# Nanobody substitutions at the surface of a PemK-like protein

The target is a bacterial PemK-like protein: MGTSTGIALSSGLCPGGVVLLPFPFSDLSETKLRPALLIAETGRGDWICCQITSQPYADPQAVEIDDNHFAKGSLRRISYVRPGKLFTANRSLFRRSLGLISANALESIRKALIAIISSPAASA

The starting nanobody, numbered sequentially like the target, is: QVQLVETGGGLVQPGGSLRLSCTASGFTFDENAMNWVRQAPGKGLEWLSGVSGKYAFAYYADSVKGRFTISRDNAKNTLYLQMNSLQPDDTAVYFCAKRKPFANTTKSDPWAGWYWGQGTQVTVSS

Predicted starting complex, target first:
Amino acid sequence: MGTSTGIALSSGLCPGGVVLLPFPFSDLSETKLRPALLIAETGRGDWICCQITSQPYADPQAVEIDDNHFAKGSLRRISYVRPGKLFTANRSLFRRSLGLISANALESIRKALIAIISSPAASA
Amino acid sequence: QVQLVETGGGLVQPGGSLRLSCTASGFTFDENAMNWVRQAPGKGLEWLSGVSGKYAFAYYADSVKGRFTISRDNAKNTLYLQMNSLQPDDTAVYFCAKRKPFANTTKSDPWAGWYWGQGTQVTVSS
């Protein structure tokens, strides 16, 4: 597995990490902690993240992750990373690390994200 | 190519039991989570249960928790649903389902990202 660098996993956050944070959706309250996937750090502790949901049918673009996709840790349920629900969050919001997905799983999710961002704006 | 074939449906009296099977091919079965969904007459699809590939963690919709048990036999590429205490409102077509790796669609159909079997009919009636 190319995803286990001891210092990155043991001391900090890295791409492919799964963290719990207050959910940044429009209800304006921190009523529940939700998991998110770390995609890339953008400096000063800010991270580009994807929302993770346990709702199997909520998002047809979602990428499934289960126990086979974790290099370390687990969500202990079938989960879905939503590349269309991209957001930025500072590491100060992260309450706990739940694990690390494999490099292959991360690359699949990044490809899905790129495909969404690269979609043609309008076509004839 | 992904193929999912459900069997084991039939007619059963209220309170009865059935065991559904789904034979899978065209993908590495033990690397993929598997699911059961159903469609009752005149209704939309309802997700019932899922089981992870590696450690077989199972979870259930509230409507079937305690009555239905999902399991898998990775050596036989087969998914199972044991249904106990069946009631008339469990009457439906039952589908074995697997998530596509990625479905690039923004359509309102939340199930567009899934492979389905052809389904097996379960009828619970006196």
């Amino acid at each position: 597995m190319g995803t286990s660098t001891g210092i990155a996993l043991s001391s900090g956050l890295c791409p492919g990490g799964v963290v719990l944070l207050p959910f940044p959706f429009s209800d304006l309250s921190e009523t529940k902690l939700r998991p998110a996937l770390l995609i890339a750090e953008t400096g000063r502790g800010d991270w580009i993240c994807c929302q993770i949901t346990s709702q199997p049918y909520a998002d047809p673009q979602a990428v499934e992750i289960d126990d086979n996709h974790f290099a370390k840790g687990s969500l202990r349920r079938i989960s879905y990373v939503r590349p269309g629900k991209l957001f930025t969050a500072n590491r100060s919001l992260f309450r706990r690390s739940l694990g690390l997905i494999s490099a292959n799983a991360l690359e699949s999710i990044r490809k899905a994200l790129i495909a969404i961002i690269s979609s043609p704006a309008a076509s004839a | 190519q992904v193929q999912l074939v459900e069997t084991g449906g039939g007619l059963v009296q209220p309170g009865g039991s059935l065991r559904l099977s789904c034979t899978a091919s065209g993908f590495t079965f033990d690397e993929n989570a598997m699911n059961w969904v159903r469609q009752a007459p005149g209704k939309g699809l309802e997700w019932l249960s899922g089981v992870s590939g590696k450690y077989a963690f199972a979870y259930y919709a509230d409507s079937v928790k305690g009555r239905f048990t999902i399991s898998r036999d990775n050596a036989k590429n087969t998914l199972y649903l044991q249904m106990n205490s069946l009631q008339p409102d469990d009457t439906a077509v039952y589908f074995c389902a697997k998530r596509k790796p990625f479905a690039n669609t923004t359509k309102s159909d939340p199930w567009a990202g899934w492979y389905w079997g052809q389904g097996t009919q379960v009828t619970v009636s006196s």

All structures and effects on binding here are computed estimates, and none has been tested by experiment.

## Contacts across the CDR loops

The first variant is F57->Y/T105->I. In the starting binder, F57 of CDR2 rests against target R76, and T105 of CDR3 lies against target P60. Predicted binding by this variant surpasses that of the starting design.

Both new side chains keep the same partners, and a backbone hydrogen bond now links position 105 to target Q61. Tyrosine preserves the aromatic ring beside the arginine, while isoleucine offers the proline more nonpolar surface, so either could be responsible. This variant becomes the working design, the one on which further substitutions are made.

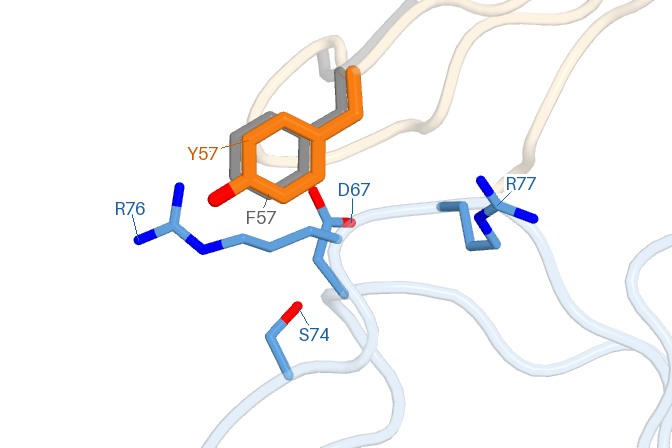
F57->Y near target D67, S74, R76 and R77, with the old side chain in gray, the new one in orange and target residues in blue. Dashes in these pictures mark polar contacts in a single prediction; the text goes by what most predictions agree on, which may be fewer bonds.

A56->E/A103->Y replaces two alanines at the margin of the interface. Binder A56 in CDR2 only grazes target D67, as A103 in CDR3 does target P60 and Q61. The predicted outcome is a large loss of binding.

E56 finds no stable partner, and Y103 only brushes target Q61. Nearby, binder S52, G53 and K54 lose hydrogen bonds to target D66 and D67. A glutamate close to these aspartates may repel them and unsettle CDR2, although the bulky tyrosine could also contribute.

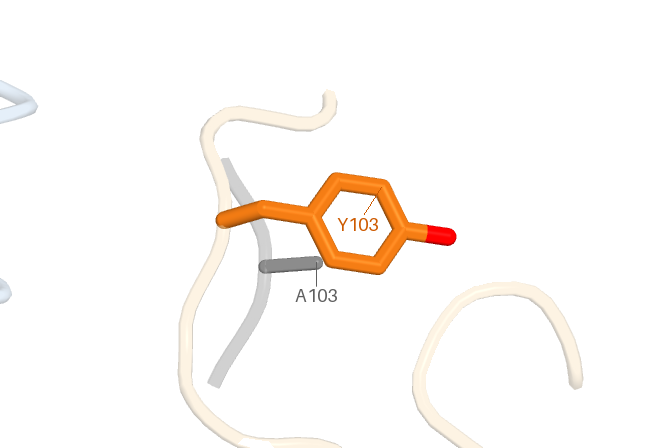
A103->Y in the binder, with no target residue close enough to be drawn.

In A33->S/F102->Y, each side chain gains a hydroxyl. Binder A33 in CDR1 touches target I78, and F102 in CDR3 sits among target Q61, V63, A112, A115 and I116. With these substitutions, the binder is predicted to hold the target far less tightly.

The complex cannot be modeled with confidence, so the new contacts are unknown. Both sites are largely nonpolar, and burying a hydroxyl without a hydrogen-bond partner is a plausible cost at either.

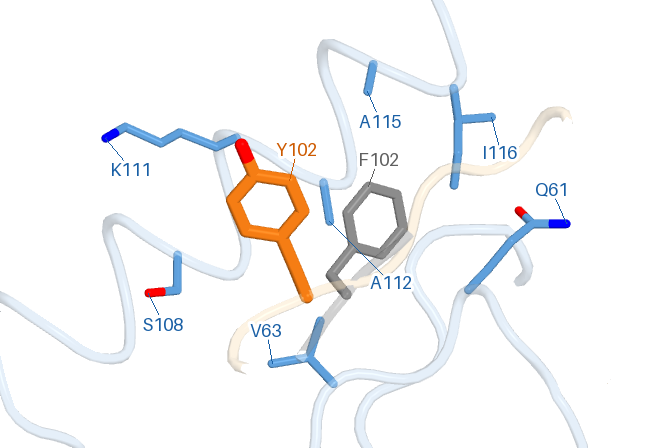
F102->Y among target residues including Q61, V63, A112, A115 and I116.

K54->Q changes a CDR2 lysine that lies against target D67 and makes a backbone hydrogen bond to it. Relative to the working design, this makes the nanobody a much poorer binder in the prediction.

No reliable arrangement on the target emerges. Glutamine could make the same backbone bond, which suggests that the missing feature is the positive charge beside the aspartate.

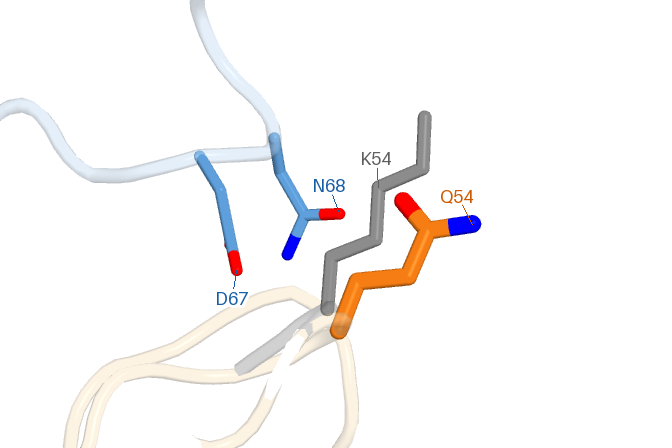
K54->Q beside target D67 and N68, with the variant laid onto the earlier design's pose.

## Binder positions 35 and 102

N35->R lengthens a CDR1 residue that only just reaches target I78 and Y80. In predicted binding against the working design, the advantage goes to the variant.

R35 packs against target Y57, I78 and Y80 and hydrogen-bonds to Y80. Binder W114 also gains a hydrogen bond to the backbone of target Y57. Some contacts are given up: binder W47 leaves target P56, binder Y59 leaves target R77, and binder R99 loses its bond to the backbone of target P60. Arginine probably compensates by spanning a gap that asparagine cannot, bringing a flat, charged group to the aromatic rings. R35 is carried forward.

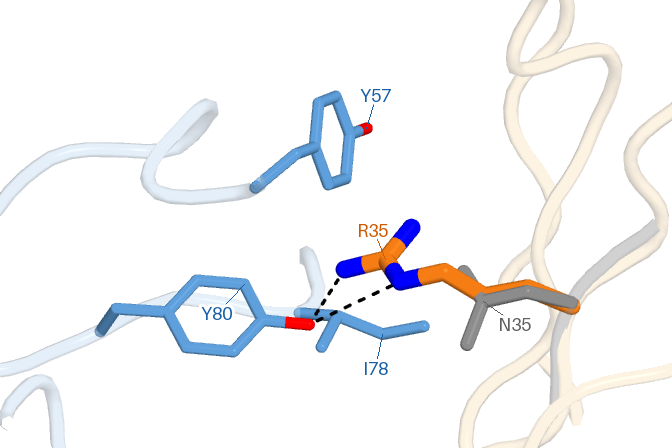
N35->R with target Y57, I78 and Y80.

F102->L/S108->D alters two CDR3 residues. Binder F102 contacts target Q61, V63, A112, A115 and I116, whereas binder S108 only skims target A58. Predicted binding by this variant trails that of the working design by a wide margin.

L102 keeps target Q61, V63 and A112 but no longer reaches the helix residues A115 and I116, and D108 makes no lasting contact. Binder R35 gains a hydrogen bond to target Y57, but bonds are lost from binder Y57 to target R76 and from binder N104 to target Q61 and A115. Leucine may be too small to cover this patch, though its effect cannot be separated from that of the aspartate.

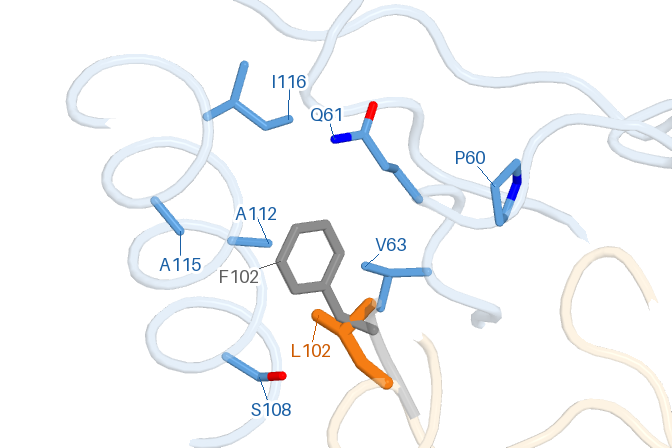
F102->L near target residues including P60, Q61, V63, A112, A115 and I116.

## CDR2 and the target surface from D66 to I78

S52->W replaces a CDR2 serine that sits against target D66 and hydrogen-bonds to target D67. The computed outcome is a large loss of binding.

The modeling gives no dependable placement for this variant. Tryptophan removes a hydroxyl well suited to an aspartate, and its large ring probably cannot fit where the chains approach so closely.

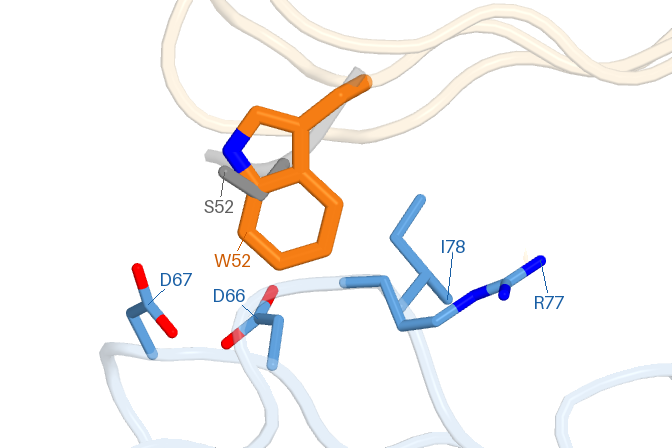
S52->W with target D66, D67, R77 and I78.

G53->N adds a side chain to the neighboring binder residue, which makes a backbone hydrogen bond to target D66. With this substitution, the nanobody is expected to bind much less tightly.

Its position on the target is uncertain. Glycine takes little room and permits backbone angles that are costly for most residues, and either property may help this turn approach the target.

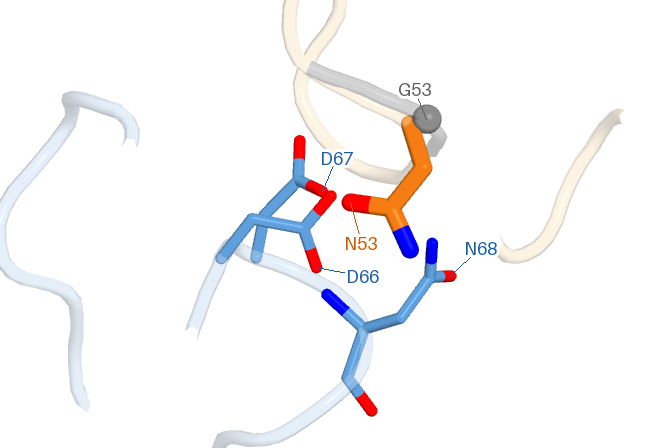
G53->N near target D66, D67 and N68, with the variant superimposed on the earlier design's pose.

Y57->E/Y59->H exchanges two CDR2 tyrosines. Binder Y57 touches target D67 and R76 and hydrogen-bonds to R76, while binder Y59 touches target I78 and hydrogen-bonds to the target's own Y57. Relative to the working design, the pair yields a far poorer predicted binder.

There is no trustworthy model of the new contacts. Glutamate might seem a good partner for target R76, but it removes an aromatic face and brings negative charge near target D67. The shorter histidine may also fail to reach the old partners of position 59.

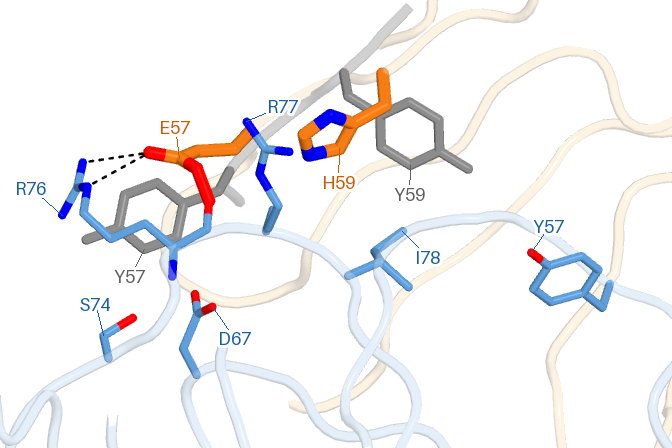
Binder Y57->E/Y59->H with target Y57, D67, S74, R76, R77 and I78.

## CDR3, CDR1 and the target loops they meet

R99->G/D109->E lies wholly in CDR3. Binder R99 hydrogen-bonds to the backbone of target D59 and A62 and rests on target E64 and Y80, while binder D109 has only glancing contact with target Y57 and A58. Between this variant and the working design, the predicted advantage lies heavily with the working design.

The variant has no well-defined bound position. Arginine can donate hydrogen bonds to exposed loop carbonyls while complementing a nearby glutamate, so its removal is the likelier cause, though it is not tested alone.

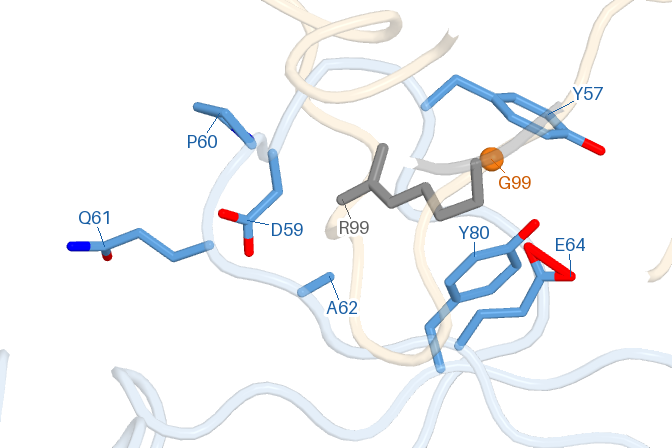
R99->G near target D59, P60, A62, E64 and Y80, with the variant laid onto the earlier design's pose.

S108->R/D109->G makes CDR3 more positive at two positions that lightly touch target A58, with D109 also brushing target Y57. Predicted binding by the variant falls behind that of the working design.

Neither new residue holds a steady contact, and binder N104 loses its hydrogen bonds to target Q61, A115 and S119. These peripheral positions may therefore influence how the rest of the loop is presented.

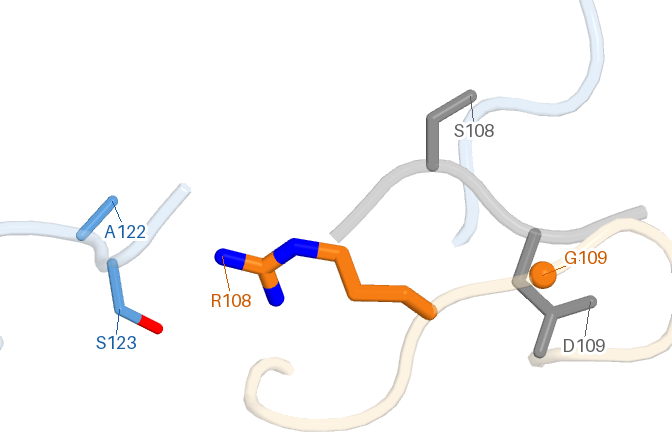
Binder S108->R/D109->G with target A122 and S123, the old binder laid onto the new pose.

R99->I/I105->V puts branched nonpolar residues at two CDR3 sites. Binder R99 engages target D59, A62, E64 and Y80, and binder I105 leans on target P60. The modeled outcome is a steep loss of binding.

No convincing complex is obtained. Valine trims position 105 only a little, whereas isoleucine at 99 gives up charge, reach and side-chain hydrogen bonding, which probably matters more.

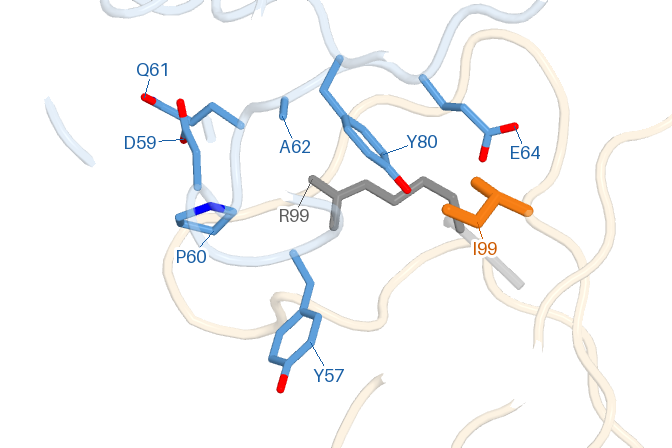
R99->I with target Y57, D59, P60, Q61, A62, E64 and Y80.

A33->G/K107->L removes the CDR1 methyl group that meets target I78 and replaces a CDR3 lysine that scarcely reaches target P60. With this pair, the binder appears in the prediction to bind less tightly.

G33 makes a backbone hydrogen bond to target D66, L107 remains marginal, and binder Y59 gains contact with target R77. However, position 33 no longer covers target I78, binder S52 stops packing against target D66, and binder F102 loses target A115 and I116. The lost packing may outweigh the gains, with either substitution possibly at fault.

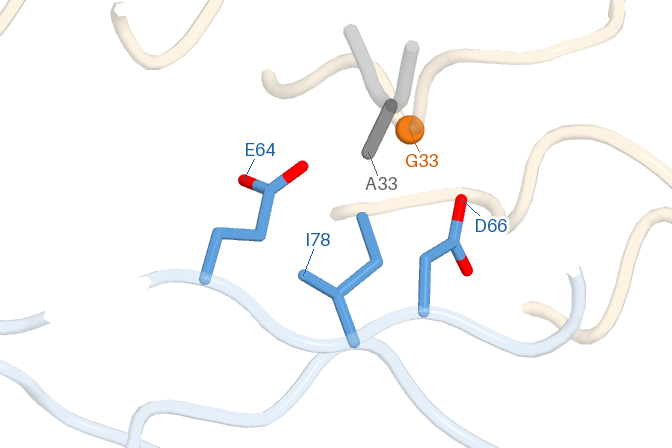
A33->G beside target E64, D66 and I78.

R99->V/D109->F makes two charged CDR3 residues hydrophobic. Binder R99 bonds to the target backbone at D59 and A62, and binder D109 sits at the fringe of target Y57 and A58. Relative to the working design, the result is a much weaker predicted binder.

The binder again cannot be placed reliably. Every variant lacking R99 fares this way despite different accompanying substitutions, which strengthens the inference that this arginine anchors CDR3.

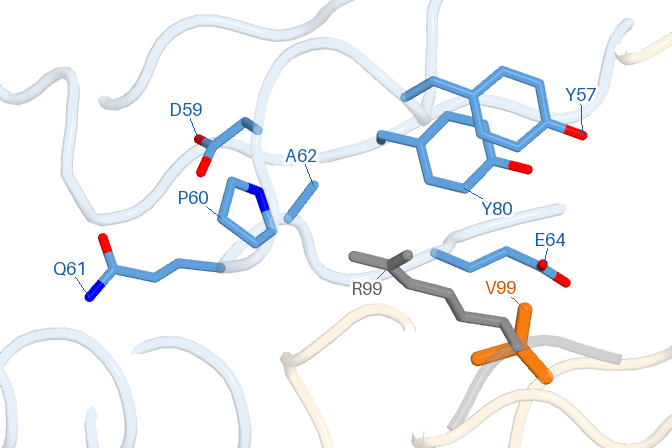
R99->V among target Y57, D59, P60, Q61, A62, E64 and Y80.

G113->S adds a small polar side chain where CDR3 just grazes target P60. In the predicted comparison, the advantage goes to the working design.

S113 packs against target P60 and hydrogen-bonds to its backbone, and binder P110 gains contact with target A58. Elsewhere, binder F102 loses target A115, and binder N104 loses its bonds to target A115 and S119. The serine seems to draw CDR3 toward one target loop at the expense of the helix, so a new local contact need not be a net gain.

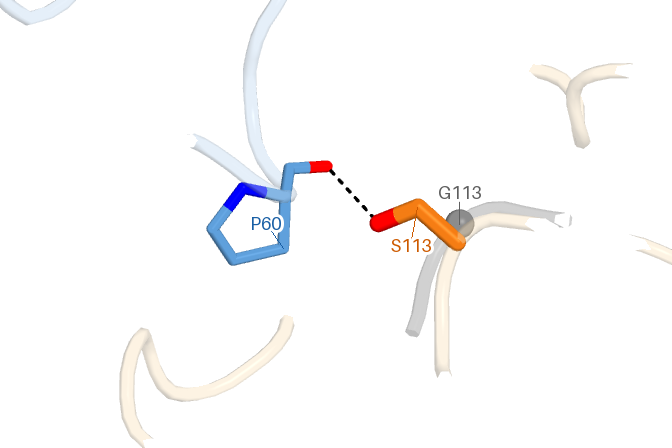
G113->S beside target P60.

D30->S/I105->T changes a CDR1 residue with a backbone hydrogen bond to target N68, together with the CDR3 isoleucine resting on target P60. Predicted binding by this variant exceeds that of the working design.

S30 keeps the bond to target N68, and T105 keeps target P60 while making a backbone hydrogen bond to target Q61. Binder A33 gains packing against target D66, binder G53 a backbone bond to target D67, and binder N104 packing against target A115. Removing a negative charge near the target's aspartates may let CDR1 and CDR2 settle closer. Position 105 has now changed in both directions within favored pairs, so neither residue there can be called superior. Both substitutions are kept.

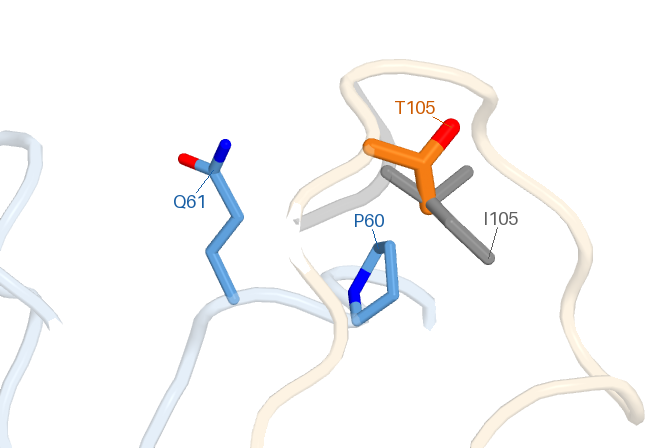
I105->T with target P60 and Q61.

## The interface as a whole

The best design of the series differs from the start by D30->S/N35->R/F57->Y. It is predicted to bind far better than the starting nanobody, and its interface is modeled with moderate confidence.

Its sequence is: QVQLVETGGGLVQPGGSLRLSCTASGFTFSENAMRWVRQAPGKGLEWLSGVSGKYAYAYYADSVKGRFTISRDNAKNTLYLQMNSLQPDDTAVYFCAKRKPFANTTKSDPWAGWYWGQGTQVTVSS

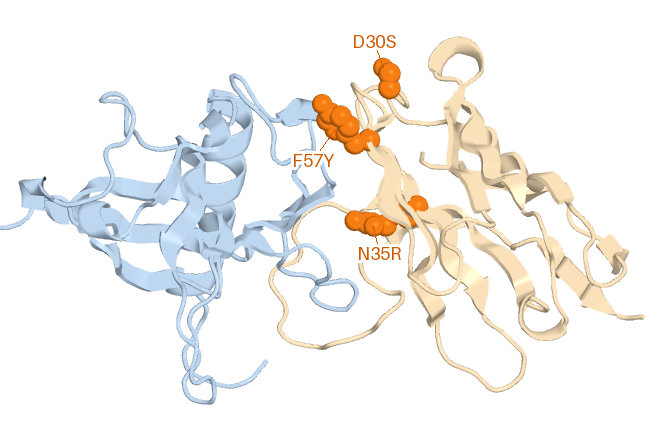
The whole final complex, with the target in pale blue, the binder in pale orange and side chains that differ from the start as orange spheres.

The predictions favor long, positively charged side chains at two binder positions. R35 reaches target Y57, I78 and Y80, and its benefit is seen in isolation. R99 ties CDR3 to the backbone of the target loop at D59 and A62. At binder position 102, phenylalanine appears to suit the nonpolar helix face of target A112, A115 and I116, with binder N104 hydrogen-bonding alongside. The evidence for both R99 and F102 comes from paired substitutions.

Around target D66 and D67, the predictions favor a compact CDR2 turn with a small hydroxyl at binder position 52, glycine at 53 and lysine at 54. Paired variants also support tyrosine at 57 against target R76, alanine at 33 against target I78, and a neutral serine at 30.

The changes to avoid, on these predictions, are added bulk in the CDR2 turn, negative charge near the target's aspartates, removal of binder R99, and peripheral CDR3 substitutions that loosen the hold of F102 and N104 on the target helix.